# Fitting an antibody to a charged helical surface

A surface that mixes charged side chains with oily ones poses a double problem: a binder must cover the hydrophobic parts while leaving each nearby charge a partner or access to water. This mostly helical site, on an ArsR-family transcriptional regulator from Thermodesulfobacteriota, presented that problem to an antibody Fv. All structures and binding effects below were computed rather than measured.

Target sequence: MDKFLKQTKALADGNRLRIIAALLRQPELCVCQITELLGLSTATVSRHISVIQNAGLVTSRKDSRWVYYRLADDFPGRLRQWLEEELMYSREMEKDKLTLKFILSMSVEELCSKRGR

Starting antibody: VH: QVQLVQSGAEVKKPGASVKVSCKASGYTSTRSMINWMRQAPGQGLEWMGWIIVLVGRATYADKFQGRVTFTLDTSISTAYMELSRLRSDDTAVYYCAREDYPKPEDVYWGQGTLVTVSS VL: DVVMTQSPLSLPVTLGQPASISCRSSQSYLSSLINAVVHWYLQKPGQSPQLLIYLDSDRASGVPDRFSGSGSGTDFTLKISRVEAEDVGVYYCMQELLNPFTFGQGTKLEIK

Folding the sequences together gives this model.
């Protein structure tokens, strides 16, 4: 019950849904790539990611000085299928697809160095 | 409301270079890219490449690789396209187009710059 | 390079009648996710091009709903339900998936 409530509450936000949709398209994203996609402050994006991570929907790995996020290996299959059916064809997610293409044309070093210093 | 104003028409001889400016007025964002296109007289549009404003990195169409350079001067909101070793078939109207990637429905084009290459 | 082939290249239309322009790509845009990155532009006489349709079917800001786009795979279509005098100009499709980005040859729409 509690884990299911955390999962459904984590998805009850437009920006968190955009993060999940982006990770459905791209297996891994660095936090600064997610930040650039959303156009929000680093602090705000980090709070959104924490909510999703605390719900068990994403996992992270560290590679050198960058943290990468991915959908959890145990992401609930029915929940994933529902999101794919309802989310991926919406106009907002199609706009994000184009934006993500531009973000991925920059290297992680180029993008994350500008935001980190 | 963003407007792009390009530099004036130029007449060049074969072998010369041309540098076209594209100045943005109004509010501008680093979350954008500037495309460069050209259109030969009576012909269609041809994409030359883009430059990503945030990182200043250009991507060129292979046809122009080695002859074209895109640069930015963000202090005056101006992008530049320089084309070298001009040939008569480089005669065209050159356009810049600014695209904000959070809003792909909003694309702003400059008025065009005629570059004539003749002996 | 991806070749975008437009048909027809010349399109005389009577005012108030529908018009249809097709665009075919030399490569499929179907991906494991989604797909289409075809845009439509109008260049009115003496003007810079303006965006009409992006992502195959979405109207750009301020574009009237008589313009619609559709398509998938290699075949894309722009439709004008009722042609008006201000619709005169050259229409271009453009793919924005593979470098170099490429335009169709253009379709010149004229009033009969």
């Amino acid at each position: 019950m509690d884990k299911f409530l955390k999962q459904t509450k984590a998805l009850a936000d437009g920006n968190r849904l955009r993060i999940i949709a982006a990770l459905l398209r791209q297996p891994e994203l660095c936090v600064c790539q997610i930040t650039e996609l959303l156009g929000l402050s680093t602090a705000t994006v980090s709070r959104h990611i924490s909510v999703i991570q605390n719900a068990g929907l994403v996992t992270s790995r560290k590679d050198s000085r960058w943290v990468y996020y991915r959908l959890a290996d145990d992401f609930p299959g029915r929940l994933r299928q529902w999101l794919e059916e309802e989310l991926m064809y919406s106009r907002e997610m199609e706009k994000d697809k184009l934006t993500l293409k531009f973000i991925l044309s920059m290297s992680v070093e180029e993008l994350c160095s500008k935001r980190g210093r | 409301q963003v407007q792009l104003v390009q530099s004036g028409a130029e007449v060049k001889k074969p072998g010369a270079s041309v540098k076209v400016s594209c100045k943005a007025s109004g509010y501008t964002s680093t979350r954008s890219m500037i495309n460069w296109m050209r259109q030969a007289p009576g012909q269609g549009l041809e994409w030359m490449g883009w430059i990503i404003v945030l990182v200043g990195r250009a991507t060129y169409a292979d046809k122009f690789q080695g002859r074209v350079t895109f640069t930015l001067d963000t202090s005056i909101s101006t992008a530049y396209m320089e084309l070298s070793r001009l040939r008569s078939d480089d005669t065209a109207v050159y356009y810049c187009a600014r695209e904000d990637y959070p809003k792909p429905e909003d694309v702003y084009w400059g008025q065009g710059t005629l570059v004539t290459v003749s002996s | 390079d991806v070749v975008m082939t437009q048909s027809p290249l010349s399109l005389p239309v009577t005012l108030g009648q529908p018009a249809s322009i097709s665009c075919r790509s030399s490569q499929s845009y179907l991906s494991s996710l989604i797909n289409a990155v075809v845009h439509w532009y109008l260049q009115k006489p003496g003007q810079s091009p303006q965006l009409l349709i992006y992502l195959d079917s979405d109207r750009a800001s301020g574009v009237p709903d008589r313009f619609s786009g559709s398509g998938s795979g290699t075949d894309f279509t722009l439709k004008i339900s009722r042609v008006e005098a201000e619709d005169v100009g050259v229409y271009y499709c453009m793919q924005e998936l593979l470098n170099p980005f490429t335009f169709g040859q253009g379709t010149k729409l004229e009033i009969k």

Antibody residues are marked VH or VL and numbered sequentially along each chain; unmarked residues belong to the target. Each variant was built on the running best and compared with it, and only improvements were carried forward.

## 1. VH V55→T, VL I34→F and VL E96→T

Here these mutations lowered predicted binding. VH V55 had rested against M106 and E110, VL I34 had grazed R25 and K97, and the VL E96 backbone had hydrogen-bonded to K101. The variant could not be placed reliably on the target, leaving the cause unclear.

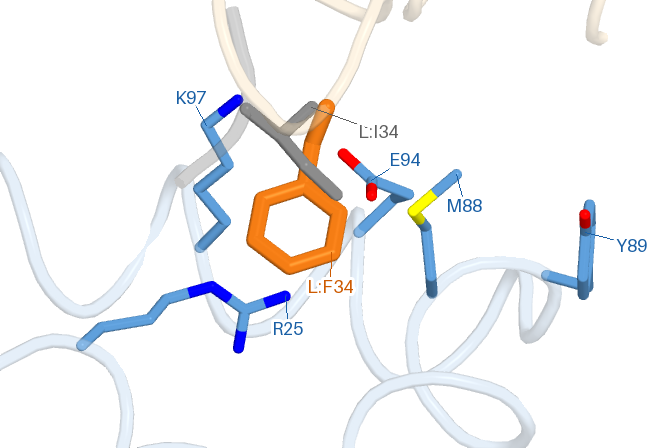
VL I34→F, old side chain gray and new orange, with target R25, M88, Y89, E94 and K97 in blue. Each close-up shows one of several predicted models, with close polar atoms joined by dashes; a bond that most other predictions lack is treated as absent in the text.

## 2. VH T30→D, VH D100→E and VL A36→L

Following these mutations, the antibody was predicted to bind more strongly, and all three entered the running best. VH T30 had lacked a steady partner, whereas the aspartate formed a salt bridge with R115, against which VH L54 now packed. The other mutated positions made no steady contact before or after. The charge pair plausibly helped, though it was not tested alone.

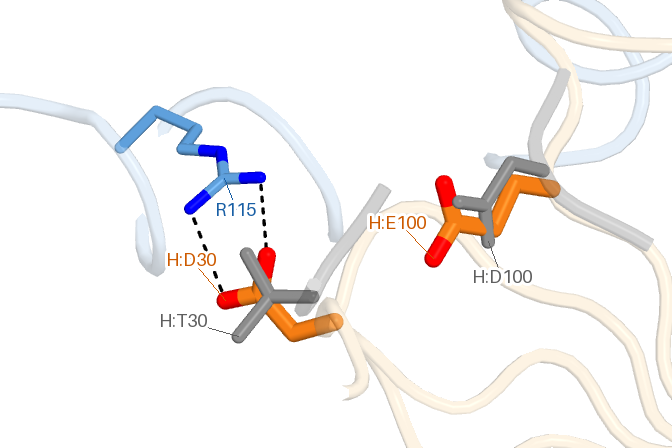
VH T30→D and VH D100→E with target R115.

## 3. VH D30→I, VH L54→N and VL E96→I

This combination was examined next, and modelled binding was diminished. The VH D30 salt bridge disappeared. VH N54 traded leucine's packing on K114 and R115 for hydrogen bonds to E36 and K114, while VL position 96 shifted from F102 to L98. The new contacts apparently did not repay the losses.

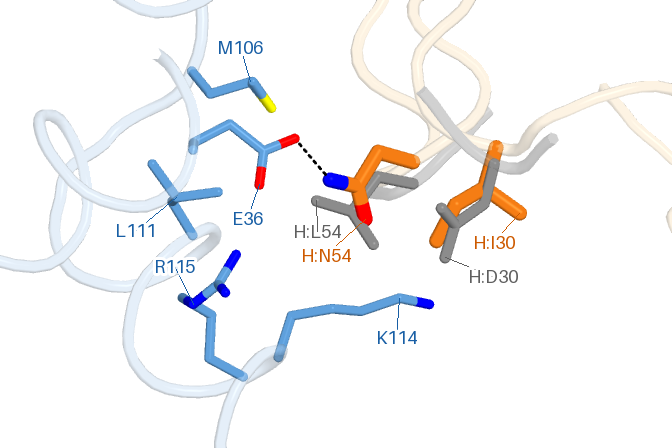
VH L54→N and VH D30→I with target E36, M106, L111, K114 and R115.

## 4. VL L55→W

Here VL L55→W lowered computed affinity. Leucine had lain against E94, K95 and L98; tryptophan kept only K95 and L98. VH Y101 also let go of T99, and VH E105 lost its salt bridge to K95, suggesting that the bulky ring disturbed the neighbouring loop's fit.

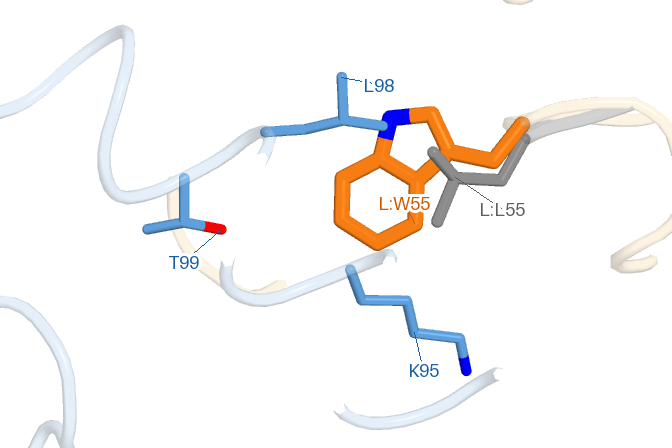
VL L55→W with target K95, L98 and T99, the old binder laid onto the new pose.

## 5. VH M33→A

Following VH M33→A, the antibody was expected to bind more strongly, and the mutation was kept. Alanine still touched F102, as methionine had. VH E99 gained packing on that ring, VL F101 met K101, and the VL L33 backbone hydrogen-bonded to R25. A smaller side chain may have let the surfaces settle together.

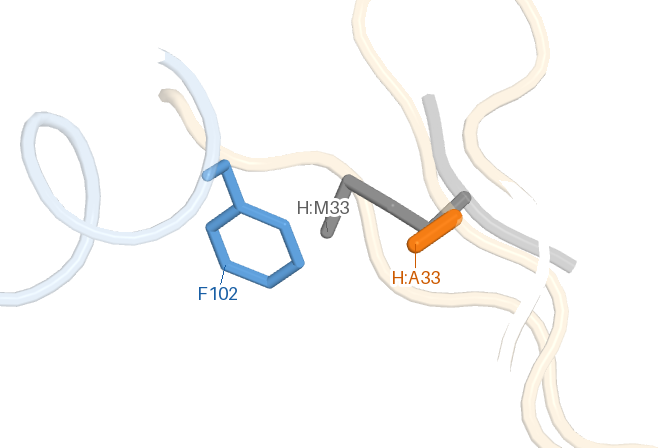
VH M33→A with target F102.

## 6. VH E99→V

When VH E99→V was examined, predicted binding was essentially unaffected, so glutamate stayed. Valine gave up the F102 contact, and VH Y101 lost hydrogen bonds to E36 and T99. Compensation may have come from VH Y101 reaching L98 and VL N99 hydrogen-bonding to K101.

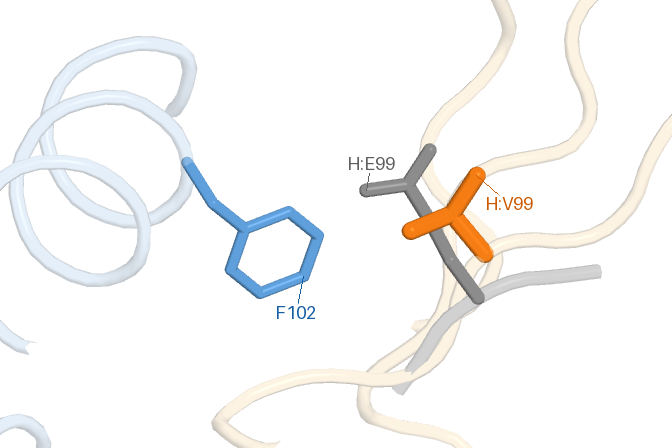
VH E99→V with target F102.

## 7. VH R31→Y, VL S32→F and VL Y54→I

Here the mutations sharply lowered predicted binding. VH Y31 still hydrogen-bonded to E36 but could not replace arginine's salt bridge, and VH D30 lost its bridge to R115. VL F32 found new packing on E84 and M88, and VL I54 exchanged a glancing K95 contact for L98. Added hydrophobic contact seemed a poor substitute for the charge pairs.

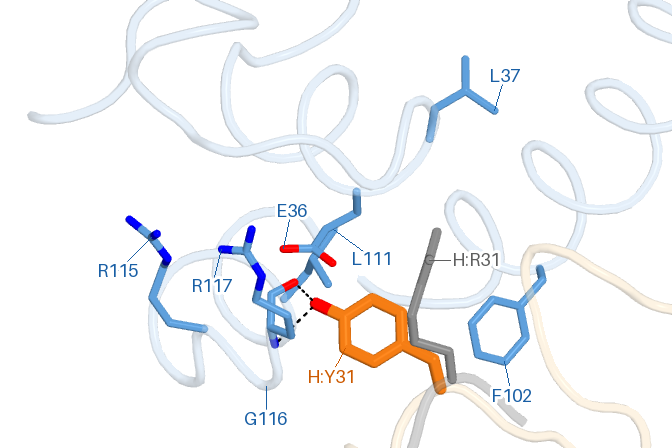
VH R31→Y with target residues including E36, L37, F102 and R115.

## 8. VH D30→T, VH I34→V and VH V55→F

Following these mutations, the antibody bound far more weakly in the model. VH F55 extended valine's contacts with M106 and E110 to L111 and K114, while VH position 34 stayed off the interface. However, VH T30 lost the R115 salt bridge and VH L54 left M106. Lost charge, crowding or both could have been responsible.

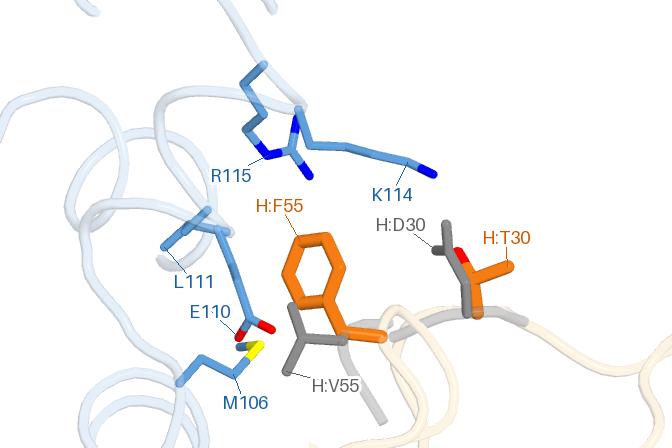
VH V55→F and VH D30→T with target M106, E110, L111, K114 and R115.

## 9. VH R31→L

Here VH R31→L was examined alone, and it diminished predicted binding. Leucine leaned on F102, abandoning arginine's salt bridge to E36 and hydrogen bond to that residue's backbone. Pairing with E36 appeared to be worth arginine's uncomfortable proximity to the positive R115.

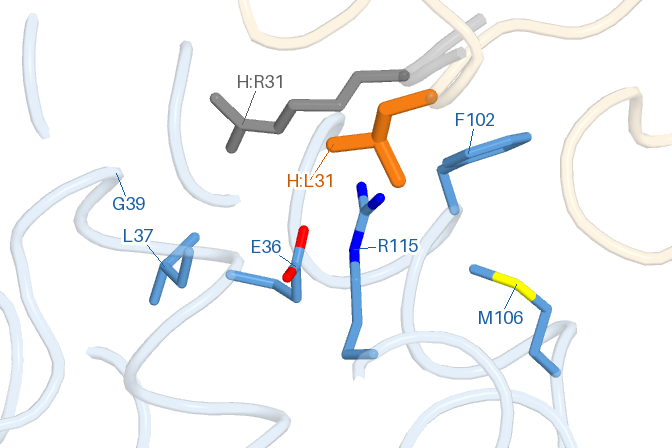
VH R31→L with target E36, L37, G39, F102, M106 and R115.

## 10. VH R31→K, VH Y101→R and VL E96→D

Here the combination greatly lowered computed affinity. Although still positive, VH K31 only brushed E36, with no salt bridge. VH R101 packed against L98 and F102 but lacked tyrosine's hydrogen bonds to E36 and T99, and VL position 96 remained marginal. Both VH mutations thus loosened the hold on E36, a likely contributor.

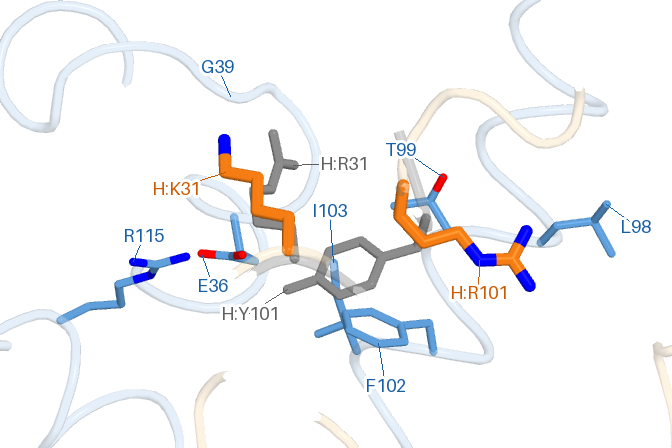
VH Y101→R and VH R31→K with target residues including E36, L98, T99 and F102.

## 11. VL E96→N

Following VL E96→N, the antibody was predicted to bind more strongly and became the running best. Glutamate had only skimmed L98, K101 and F102, whereas asparagine hydrogen-bonded through its backbone to K101. VH E99 gained a salt bridge to K101, and VL I34 and VL L97 packed against K97, although the bridge from VH E105 to K95 was lost. A short, neutral side chain perhaps allowed a better arrangement around K101.

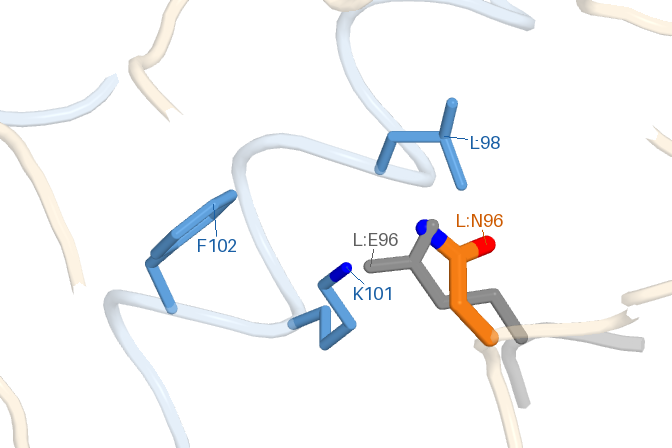
VL E96→N with target L98, K101 and F102.

## 12. VL N96→Q

Here VL N96→Q was examined, and modelled binding was diminished by it. With one extra methylene, the backbone hydrogen bond to K101 vanished, as did the VH E99 salt bridge, while contacts with K95 returned. Length therefore seemed to matter even among neutral amides.

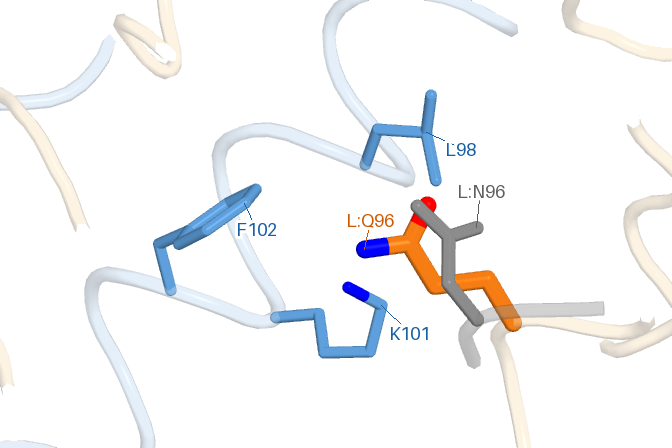
VL N96→Q with target L98, K101 and F102.

## 13. VH R57→Q, VH Y101→M and VL L55→R

Here these mutations steeply lowered predicted binding. VH R57 had paired with E110, VH Y101 had engaged E36, T99 and F102, and VL L55 had covered E94 and L98. No trustworthy complex emerged to show which replacement mattered most.

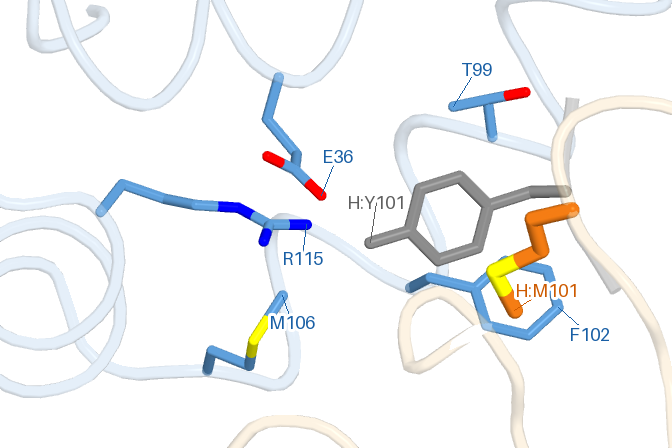
VH Y101→M with target E36, T99, F102, M106 and R115, the variant laid onto the earlier design's pose.

## 14. VL N35→I, VL D58→T and VL N96→M

Following these mutations, the antibody was expected to bind far more weakly. VL I35 preserved the backbone hydrogen bond to K97, but VL T58 lost aspartate's salt bridge to R91. VL M96 scarcely reached K101, which also parted from VH W50 and VH E99. Depriving these basic target residues of partners probably contributed.

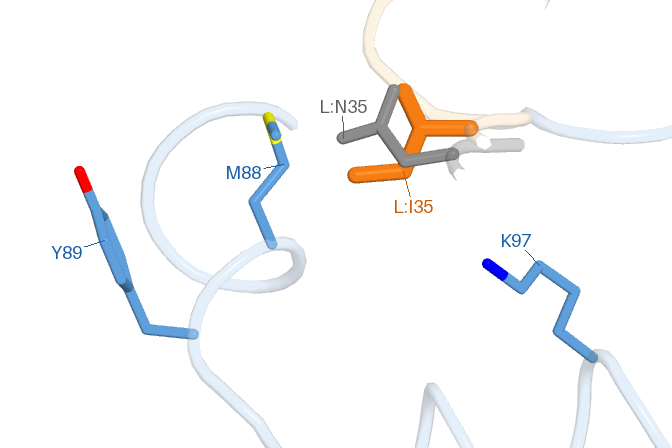
VL N35→I with target M88, Y89 and K97.

## 15. VH Y101→L

When VH Y101→L was examined alone, predicted binding was greatly diminished. Tyrosine had spanned E36, T99 and F102 and hydrogen-bonded to E36; leucine retained only F102. VH E99 also lost hold of K101 and F102. Hydrophobicity alone apparently could not replace a long aromatic side chain with a polar tip.

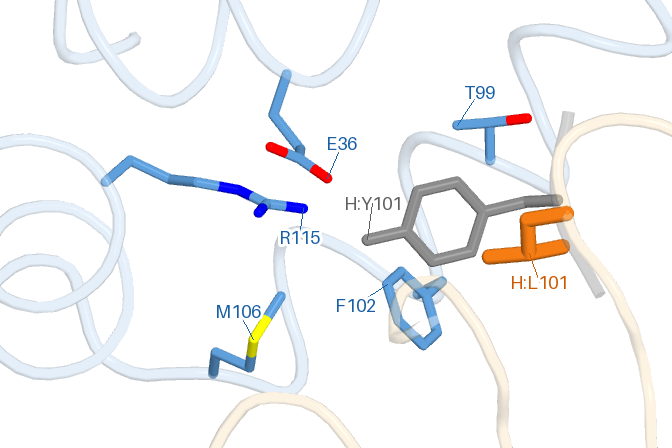
VH Y101→L with target E36, T99, F102, M106 and R115.

## 16. VH P104→V

Here VH P104→V lowered computed affinity. Proline had nestled against K95 and L98, while valine touched only L98. Because VH E105 and VL L55 regained K95, the contacts offered no clear explanation; proline's rigidity may have supported the loop.

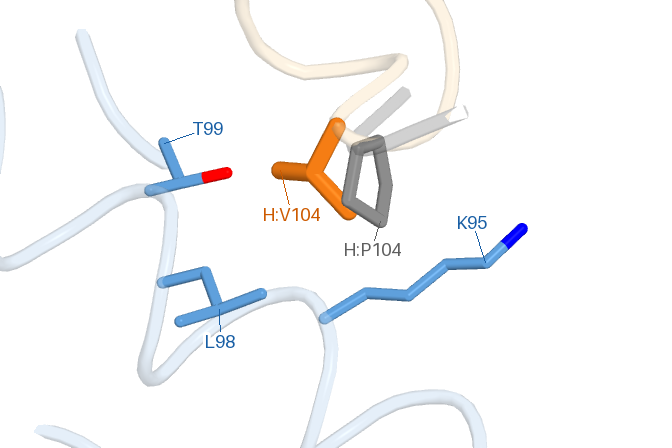
VH P104→V with target K95, L98 and T99.

## 17. VH E99→T, VL L33→N and VL F101→P

Following these mutations, the antibody was predicted to bind more weakly. VH T99 lost the K101 salt bridge and F102 packing, VL N33 left L24 and E84 to graze M88, and VL P101 hardly met K101, where phenylalanine had packed. Any of these losses could have contributed.

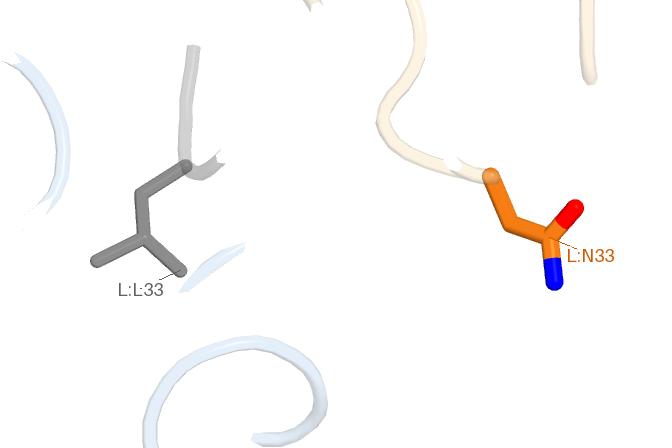
VL L33→N, the old binder laid onto the new pose, with no target residue close enough to draw.

## What this target wants from a binder

The overall best was variant 11, predicted to bind far better than the start, with a confidently modelled interface. It carried VH T30→D, VH M33→A, VH D100→E, VL A36→L and VL E96→N.

Final antibody: VH: QVQLVQSGAEVKKPGASVKVSCKASGYTSDRSAINWMRQAPGQGLEWMGWIIVLVGRATYADKFQGRVTFTLDTSISTAYMELSRLRSDDTAVYYCAREEYPKPEDVYWGQGTLVTVSS VL: DVVMTQSPLSLPVTLGQPASISCRSSQSYLSSLINLVVHWYLQKPGQSPQLLIYLDSDRASGVPDRFSGSGSGTDFTLKISRVEAEDVGVYYCMQNLLNPFTFGQGTKLEIK

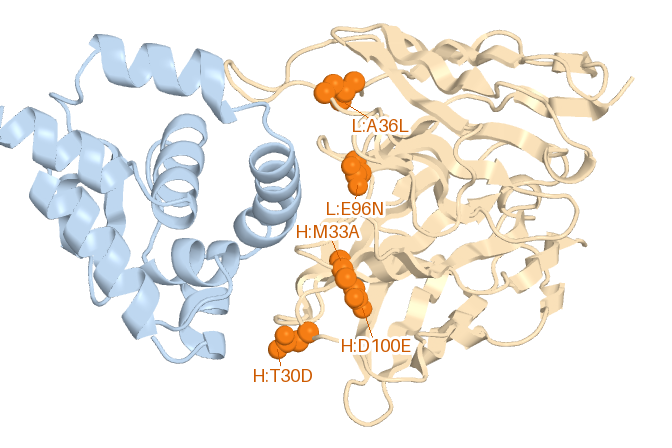
The whole final complex, target pale blue and binder pale orange, with side chains that differ from the start as orange spheres.

The predictions favored a snug centre around F102 and K101: tyrosine at VH 101, a small residue at VH 33 and asparagine at VL 96, each supported by a single mutation. Along L98, they preferred leucine at VL 55 and proline at VH 104.

Around that centre they favored complementary charges, most directly VH R31 facing E36. The pairings of VH D30 with R115, VH R57 with E110 and VL D58 with R91 fitted the pattern, but were changed only in combinations. VH E99 was replaceable before it paired with K101 and was not tested alone afterwards.

The predictions argued against removing those outer charge pairs, putting tryptophan at VL 55, lengthening VL N96 or replacing VH Y101 with a purely hydrophobic chain.